Designing a small binder for an actinomycete lipase

The binder covers a stretch of an actinomycete lipase made of exposed strands, neighboring helices and loops, where hydrophobic patches lie among lysines and arginines. All structures and outcomes here are predictions from a model, unverified by experiment.

Target: MADLDAKEIAARLTKTGIDATQVRYGVQAHRIVYRTVDFKGTPTTASELVAMPKNDERSLRVVSWLHGTEVYRGEVASVNDESPDRATALLFASTGRAVSAPDYLGLGKGPGIHPYGNPKATVTASVDALRATRTFARREGRGLDRRVLISGFSQGGPATMLVGRALQQGVDPYFRPGALAPVSGPFDLSGFEAAAADDKVERSPLYLAYFATAWNRMYGLYGAPDQAFRAPYDKTVQTLFDGDHKASELAAALPKTSKQLFTEEFLQKVRHPTGDLRRKLEVMDTTCDWRPDVPVHLFHARGDKDVSFTNSLRCQRQLTAHGADQQLSDVGEFDHSTTVLKALPQVVREFDTAR

Starting binder: SNLPIILEIVSLVSKLVDSGGDKKYIRKLYKLRPRLSDKNKKIFDDMMYYGKKYFRTGDENNYLFMMVFLSSLIASLQEEDGNHHGIWVE

Computed backbone of the complex, before any changes:
């Protein structure tokens, strides 16, 4: 799929806005389709990007890179050559690590519609991607160390903690966590969605609509679309979030505010969740509410207007309450998408010190 | 081929969840357990431990672990089929 020397990688990272001074090796990257299950446990497939360093090492540490929110199946690392997530995988691989960068269900080459925000689908597809990466590495005559270095951005921040917890619990007989480095995660998902309902989040109507349509499909959040969405959006919104529309198309089709997009009744449901919705949100509000056996290094920019810095403070408080080995770095006054680019060189250094 | 037992387990787990833990489906799942290898019996037992805990407590984190262990069981059963075509490389 791609075969890049160190100079080509450094040029790509610089173009993306990632500091390239850590690049050591060229990289070979492939799209892999692998077996997994959907959120109900039914067999399906997913895709991932695997990136391998061009060096002579036969035993490699592995990085699991868990991407942020994507509405279009074509924006992911295994499909889009210019994806920031592909650049991220190239960075990690250029420093001598194997990389597993899952696309998640319903994105990339995976069939169906992405179950956005579903914790079990996210964990399952990501752990199966690690298994697929190991199978690929073995075919190349290379082994993967069992201690996985896990990082992710935005939605991938809680995913980092969910995957780390699942591996620590023994869901795979080989892999276990080695280090966790979540970046700018919405660790207070109930608070994030409520803030989007109040138009206090950058791109509020896009975030809330993705959440609403995905969670309705999975859990039955509303009956008919007009119970959640105002006319005329009630007639179109379900087809917009099908994985086949680009973010620019969605932005053009949506009003500027959640207040214009949603009924007041639905906005109140998001602001004050009860019953099954509350219980489902609690899983995502407690992704840090456990004791990792390995270091956790949280990264977040105070300038982030999509996901407030308070989300990482919440994660830090939950980890601290369990006595975890944790730290939180303020990356600076950067917006959401810039944050990950500035954090990644620090994540590489964090992983350099992992046991 | 382990495909038939995989589909049966998935179907029974789905019915178990939809019913809120009806013991009929627990019994049907345990009738399948002897057909599993010792390794897979351990994964099955972890899945059922979290499932039973979920139905007792209502804690969605236990549902999460039940379903993640189901995924591990399916992956292990597919591997036992000698399925070396579990990945497609481009």
């Amino acid at each position: 799929m791609a075969d890049l020397d160190a100079k080509e990688i450094a040029a790509r990272l610089t173009k993306t806005g990632i500091d390239a001074t850590q690049v050591r090796y060229g990289v070979q990257a492939h799209r892999i389709v692998y077996r997994t299950v959907d959120f109900k446990g039914t067999p399906t497939t997913a895709s991932e990007l695997v990136a391998m360093p061009k060096n002579d090492e036969r035993s490699l540490r592995v990085v699991s890179w868990l991407h942020g929110t994507e509405v279009y199946r074509g924006e992911v690392a295994s499909v889009n050559d210019e994806s920031p997530d592909r650049a991220t995988a190239l960075l990690f691989a250029s420093t001598g690590r194997a990389v597993s960068a899952p696309d998640y269900l319903g994105l990339g080459k995976g069939p169906g519609i992405h179950p956005y925000g579903n914790p079990k689908a996210t964990v399952t597809a990501s752990v199966d991607a690690l298994r697929a990466t190991r199978t690929f590495a073995r075919r190349e005559g290379r082994g993967l160390d069992r201690r996985v270095l896990i990082s992710g951005f935005s939605q991938g921040g809680p995913a980092t903690m969910l995957v780390g917890r699942a591996l620590q619990q023994g869901v795979d007989p080989y892999f276990r966590p080695g280090a966790l480095a979540p970046v700018s995660g919405p660790f207070d998902l109930s608070g994030f969605e409520a803030a989007a309902a109040d138009d206090k989040v950058e791109r509020s109507p896009l975030y809330l609509a993705y959440f609403a349509t995905a969670w309705n499909r999975m859990y039955g959040l509303y009956g008919a679309p007009d119970q959640a969405f105002r006319a005329p959006y009630d007639k179109t919104v379900q087809t917009l979030f099908d994985g086949d529309h680009k973010a620019s198309e969605l932005a053009a089709a949506l009003p500027k505010t959640s207040k214009q997009l949603f009924t007041e009744e639905f906005l109140q449901k998001v602001r004050h969740p009860t019953g099954d919705l509350r219980r489902k949100l609690e899983v995502m509000d407690t992704t840090c509410d456990w004791r990792p056996d390995v270091p956790v290094h949280l990264f977040h920019a105070r300038g982030d207007k999509d996901v407030s810095f308070t989300n990482s403070l919440r994660c830090q408080r939950q980890l601290t309450a369990h006595g975890a080995d944790q730290q939180l770095s303020d990356v600076g006054e950067f917006d959401h998408s810039t944050t990950v680019l500035k954090a990644l060189p620090q994540v590489v250094r964090e992983f350099d010190t992992a046991r | 081929s382990n495909l038939p037992i995989i589909l049966e387990i998935v179907s029974l787990v789905s019915k178990l969840v939809d019913s809120g833990g009806d013991k009929k489906y627990i019994r049907k799942l345990y009738k399948l357990r002897p057909r599993l290898s010792d390794k897979n019996k351990k994964i099955f037992d972890d899945m059922m431990y979290y499932g039973k805990k979920y139905f007792r407590t209502g804690d969605e984190n236990n549902y999460l672990f039940m379903m993640v262990f189901l995924s591990s069981l399916i992956a292990s059963l597919q591997e036992e089929d000698g399925n070396h075509h579990g990945i497609w490389v481009e």

The 90-residue binder lays its fourth helix across this surface and pairs its final strand with the target's Arg31 and Val33. Each mutant is made from the incumbent, the best design so far. Edited residues belong to the binder, and the residues they touch belong to the target.

Val10 in the first helix touches Gly41, and Val68 in the fourth sits against Val123 and Val171. Does the binder bind better with leucine in place of Val10 and phenylalanine in place of Val68?

Prediction: No, far worse. Leu10 moves to Thr44, Thr45 and Pro111, Phe68 finds no steady partner, and the binder's Met67 and Ile74 lose Lys40 and Val37 respectively. The added bulk at either site may force the binder out of position.

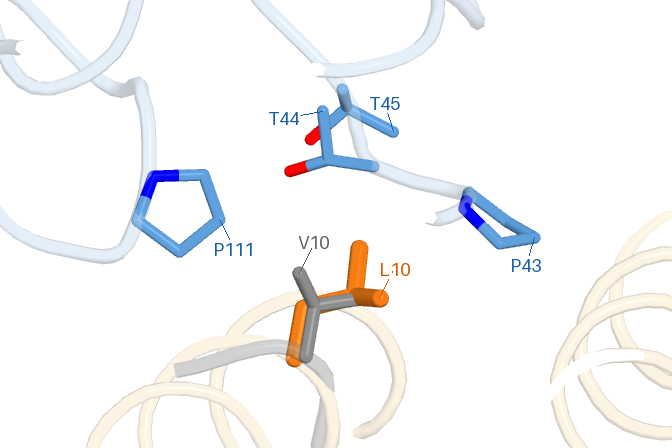
Leucine (orange) in place of Val10 (gray, from the old binder overlaid on the new pose), with target Pro43, Thr44, Thr45 and Pro111 (blue). The close-ups each come from a single predicted structure, whose polar contacts are dashed; the text goes by what most predictions agree on, which may be fewer bonds.

Ser14 in the first helix has no steady contact, and the loop residue Gly86 only grazes Val33, Tyr34 and Arg35. Where does a mutant with histidine in place of Ser14 and phenylalanine in place of Gly86 stand?

Prediction: Ahead, and it becomes the incumbent. His14 hydrogen-bonds to the Lys40 backbone. Phe86 covers Ile32, Tyr34, Thr135, Phe136 and Arg139, largely taking over from the binder's Ile87, while the binder's His85 pairs backbones with Arg35. Extra pairing and nonpolar burial plausibly help, though neither edit is isolated.

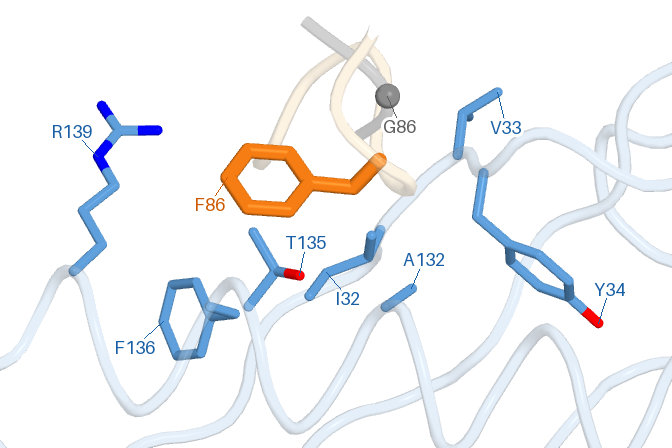
Phenylalanine in place of Gly86, with target Ile32, Tyr34, Thr135, Phe136 and Arg139.

In the fourth helix, Met67 touches Lys40 and Lys120, and Ile74 touches Val37. Is phenylalanine in place of Met67, with leucine in place of Ile74, an improvement?

Prediction: No, roughly equal. Phe67 adds Val37, Phe39, Gly41 and Thr124, but Leu74 hardly reaches the target. Gain and loss may cancel.

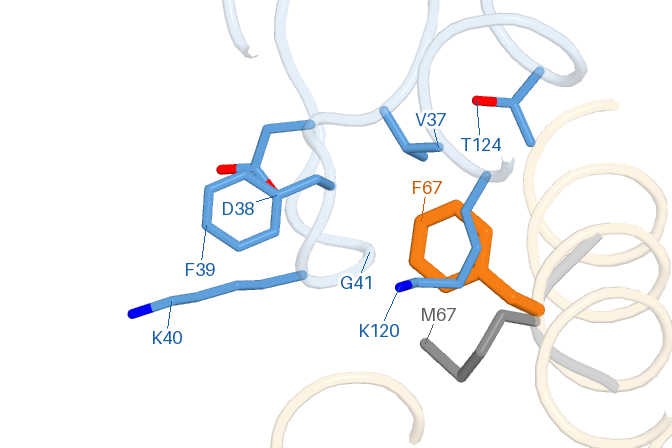
Phenylalanine in place of Met67, with target Val37, Phe39, Lys40 and Lys120.

Further along that helix, Phe69 rests on Gly170 and Val171, and Ser72 hydrogen-bonds to Arg131 and the Val171 backbone. How does a mutant with tyrosine in place of Phe69 and glutamate in place of Ser72 bind?

Prediction: More weakly than the incumbent. Tyr69 hydrogen-bonds to the Gln169 backbone. Glu72 forms a salt bridge with Arg131 but sits near Asp172. Repulsion, or the cost of burying polar groups, may outweigh the new bonds.

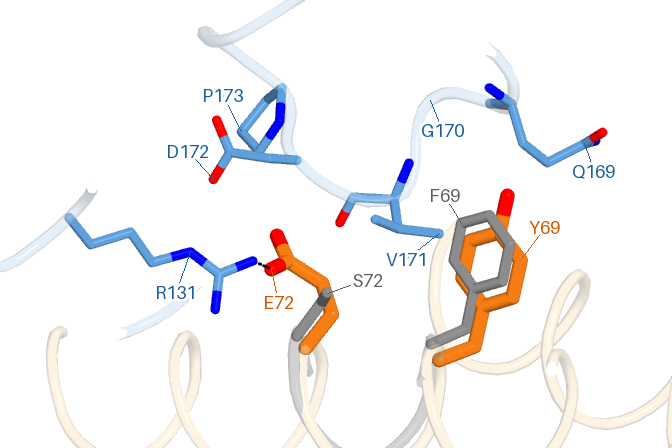
Glutamate in place of Ser72 and tyrosine in place of Phe69, with target Arg131, Gln169, Val171 and Asp172.

Met67 still touches Lys40 and Lys120, and the loop residue His84 has a backbone hydrogen bond with Arg35. Is binding better with isoleucine in place of Met67 and glutamate in place of His84?

Prediction: Yes, better, and both edits carry forward. Ile67 keeps both lysines. Glu84 keeps the backbone bond, touches Thr135 and forms a salt bridge with Arg139, while the binder's His14 gains a hydrogen bond to Thr42. The loop's longer reach or a better-seated helix could be responsible.

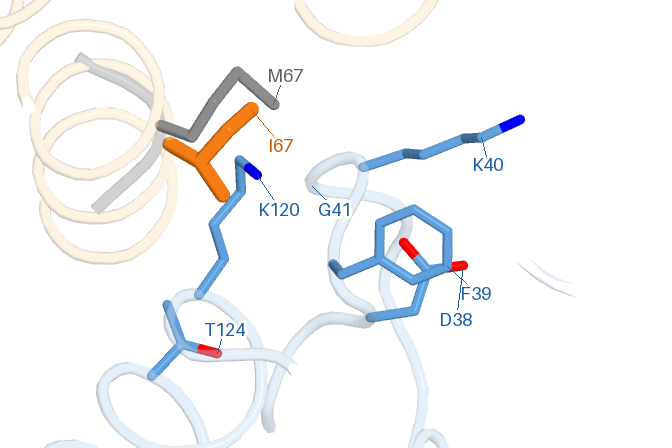
Isoleucine in place of Met67, with target Lys40 and Lys120.

In the fourth helix, Phe65 lies against Arg165, Ala166 and Gln169, and Gln78 brushes Arg35. Where does valine in place of Phe65, with phenylalanine in place of Gln78, leave the design?

Prediction: Level with the incumbent. Val65 scarcely reaches Gln169, and the binder's Tyr50 loses that residue. Phe78 settles against Arg35, perhaps compensating.

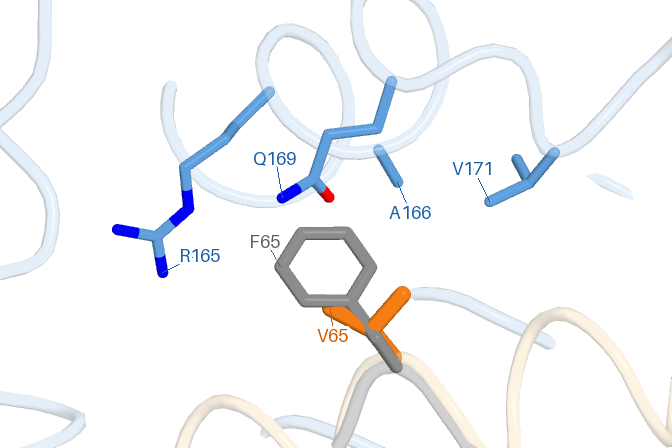
Valine in place of Phe65, with target Arg165, Ala166 and Gln169.

Phe86 covers the patch around Ile32 and Phe136, and Glu90 in the final strand forms a salt bridge with Arg31. Is leucine in place of Phe86, with tyrosine in place of Glu90, an improvement?

Prediction: No, roughly equal. Leu86 keeps the patch except Tyr34, which the binder's Ile87 picks up. Tyr90 loses the salt bridge but retains backbone bonds to His30 and Arg31, suggesting that pairing matters more than charge here.

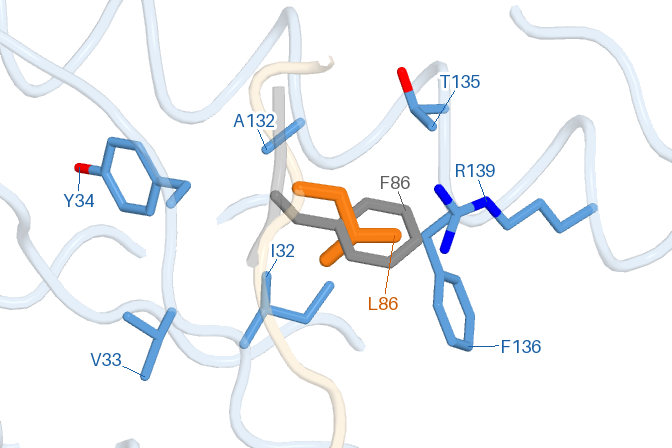
Leucine in place of Phe86, with target Ile32, Tyr34, Phe136 and Arg139.

Phe65 touches Arg165, Ala166 and Gln169, and Ile74 now only skims Val37 and Gly41. How does a mutant with tryptophan in place of Phe65 and valine in place of Ile74 bind?

Prediction: About as the incumbent does. Val74 meets Val37, but the binder's Tyr50 loses Gln169. Trp65 reaches no new partners, so its larger ring probably adds little.

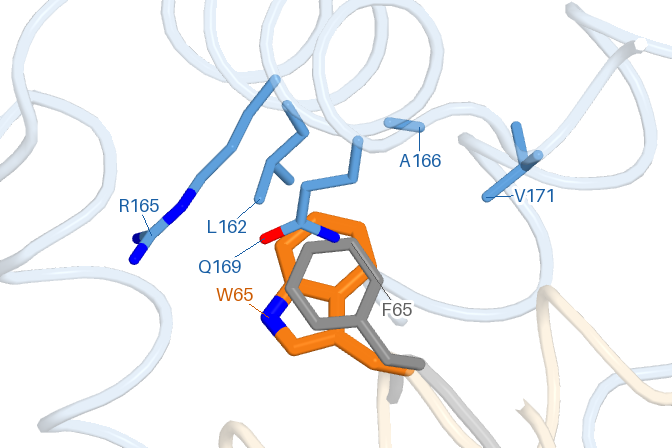
Tryptophan in place of Phe65, with target Arg165, Ala166 and Gln169.

Phe65 has those same partners, and Ser72 hydrogen-bonds to Arg131 and Val171. Is binding better with tyrosine in place of Phe65 and alanine in place of Ser72?

Prediction: No, about the same. Tyr65 preserves the ring's contacts, while Ala72 loses the hydrogen bonds. They seem dispensable, so their loss is unlikely to explain the earlier setback with Glu72.

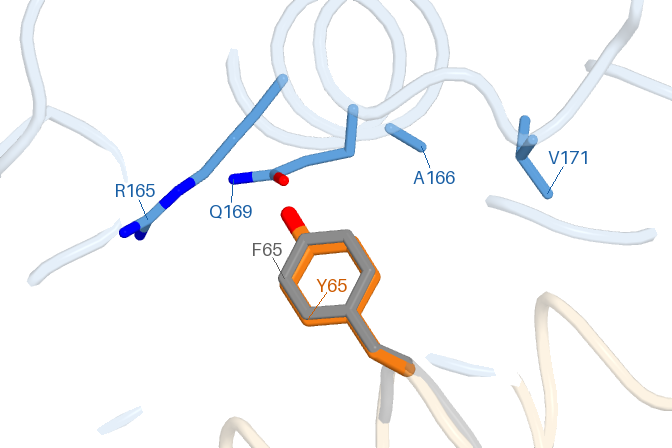
Tyrosine in place of Phe65, with target Arg165, Ala166 and Gln169.

Glu84 forms its salt bridge with Arg139, which Phe86 also touches. Where does a mutant with methionine in place of Glu84 and tyrosine in place of Phe86 stand?

Prediction: Level with the incumbent. Met84 lies against Thr135 and Arg139, and Tyr86 keeps the patch while hydrogen-bonding to Arg139. These contacts may substitute for the salt bridge.

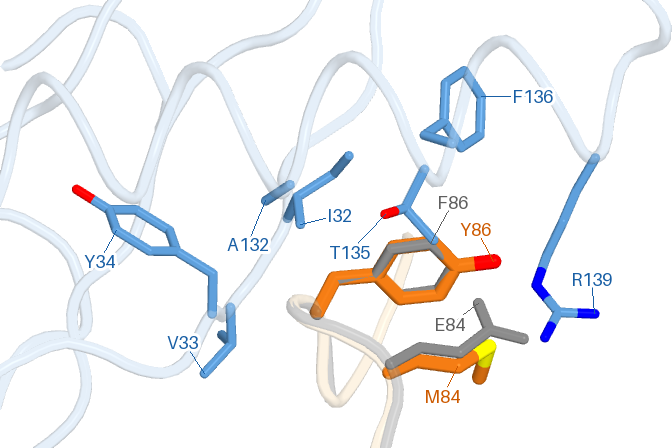
Tyrosine in place of Phe86 and methionine in place of Glu84, with target Ile32, Thr135, Phe136 and Arg139.

The loop residue Gly58 grazes Arg279, and Tyr63 in the fourth helix leans on Lys120. Is glutamate in place of Gly58, with asparagine in place of Tyr63, an improvement?

Prediction: No, roughly equal. Glu58 remains too marginal for a salt bridge, and Asn63 hydrogen-bonds to Lys120, apparently an even trade for the ring.

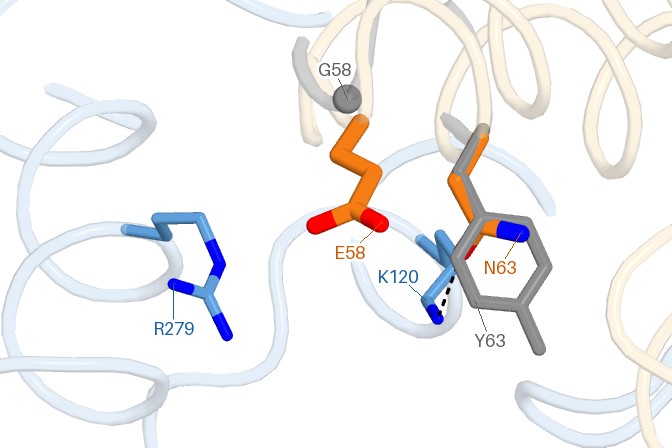
Asparagine in place of Tyr63 and glutamate in place of Gly58, with target Lys120 and Arg279.

Phe65 rests on Arg165, Ala166 and Gln169, and Gln78 brushes Arg35. How does a mutant with tyrosine in place of Phe65 and serine in place of Gln78 bind?

Prediction: Much like the incumbent. Tyr65 loses Arg165 this time, and Ser78 has no steady partner. Both lost contacts appear minor.

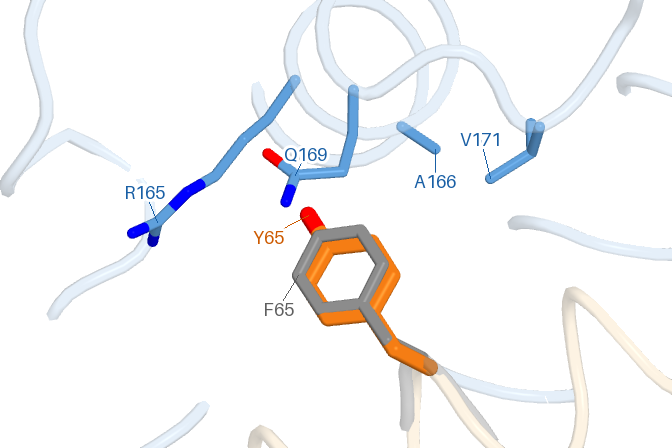
Tyrosine in place of Phe65, with target Arg165, Ala166 and Gln169.

Leu70 in the fourth helix touches Gly41, and Glu84 meets Arg35, Thr135 and Arg139. Is binding better with methionine in place of both Leu70 and Glu84?

Prediction: No, about the same. Met70 keeps Gly41, and Met84 keeps all its partners. With no tyrosine at 86 to compensate, the salt bridge looks unnecessary.

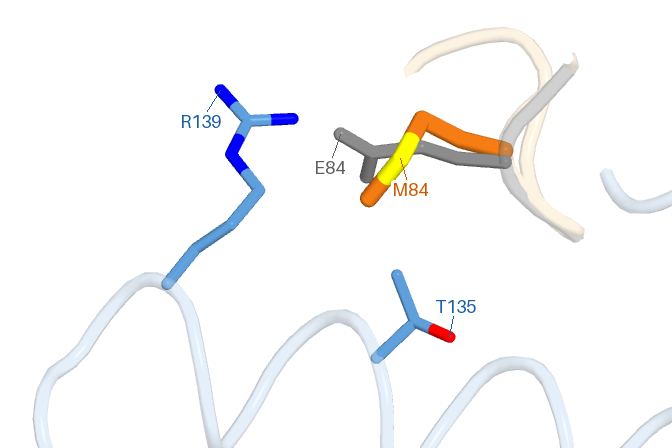
Methionine in place of Glu84, with target Thr135 and Arg139.

Ile67 touches Lys40 and Lys120, and the loop residue Asn83 touches Arg35. Where does leucine in place of Ile67, with valine in place of Asn83, leave the design?

Prediction: Behind the incumbent. Val83 keeps Arg35, but Leu67 loses Lys40, which methionine, phenylalanine and isoleucine can all reach. The binder's Val10 and Ala75 also lose Gly41 and Arg131 respectively. The helices may sit less snugly, though either edit could be the cause.

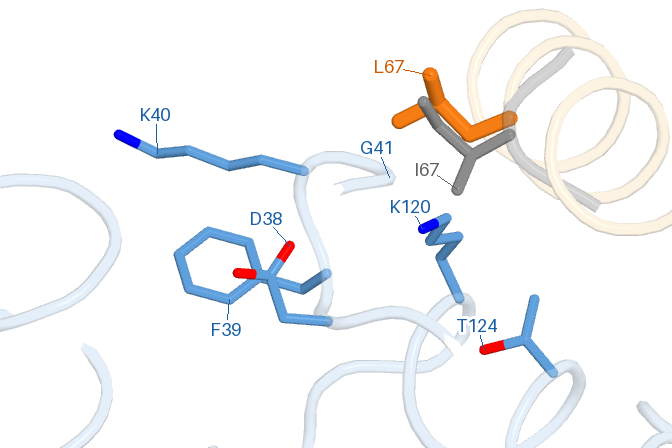
Leucine in place of Ile67, with target Lys40 and Lys120.

Leu64 in the fourth helix touches Pro119 and Lys120, and Phe86 covers the patch around Ile32. Is phenylalanine in place of Leu64, with lysine in place of Phe86, an improvement?

Prediction: No, roughly equal. Phe64 extends to Val123 and Leu162, while Lys86 abandons the patch for the like-charged Arg35. Either the new packing offsets that loss, or the patch matters less than it appears to.

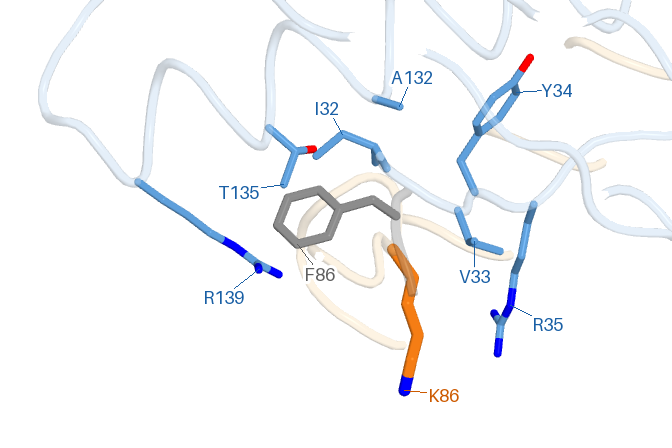
Lysine in place of Phe86, with target Ile32, Arg35 and Arg139.

The best design, predicted to bind better than the start and with a confidently modelled interface, carries His14, Ile67, Glu84 and Phe86.

Final binder: SNLPIILEIVSLVHKLVDSGGDKKYIRKLYKLRPRLSDKNKKIFDDMMYYGKKYFRTGDENNYLFMIVFLSSLIASLQEEDGNEHFIWVE

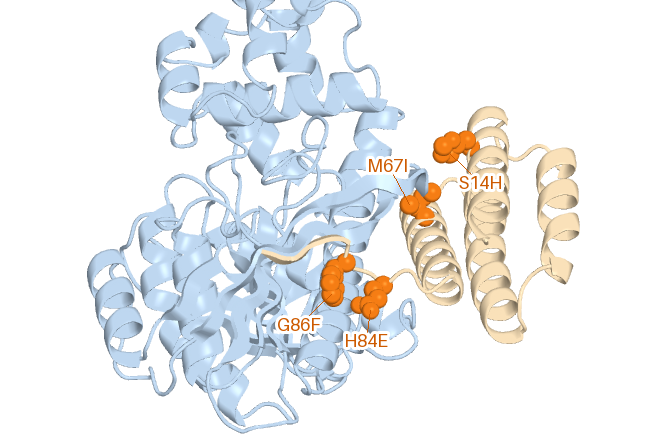
The final complex, with the target pale blue, the binder pale orange and the changed side chains as orange spheres.

The predictions favor a binder whose final loop and strand pair with the target's Arg31, Val33 and Arg35, and whose fourth helix presents nonpolar side chains at 64, 67, 68 and 69 to the surface around Lys40, Lys120, Val123 and Val171. The gains come in pairs: histidine at 14 with phenylalanine at 86, then isoleucine at 67 with glutamate at 84. Binder position 84 accepts glutamate or methionine, 86 keeps its patch with an aromatic or leucine, and 72 suits a small residue. Positions 65 and 78 are permissive.

The predictions argue most strongly against enlarging the binder's Val10 and Val68 together. They also disfavor Tyr69 with Glu72, whose charge approaches the target's Asp172, and Leu67 with Val83, which gives up that position's contact with the target's Lys40.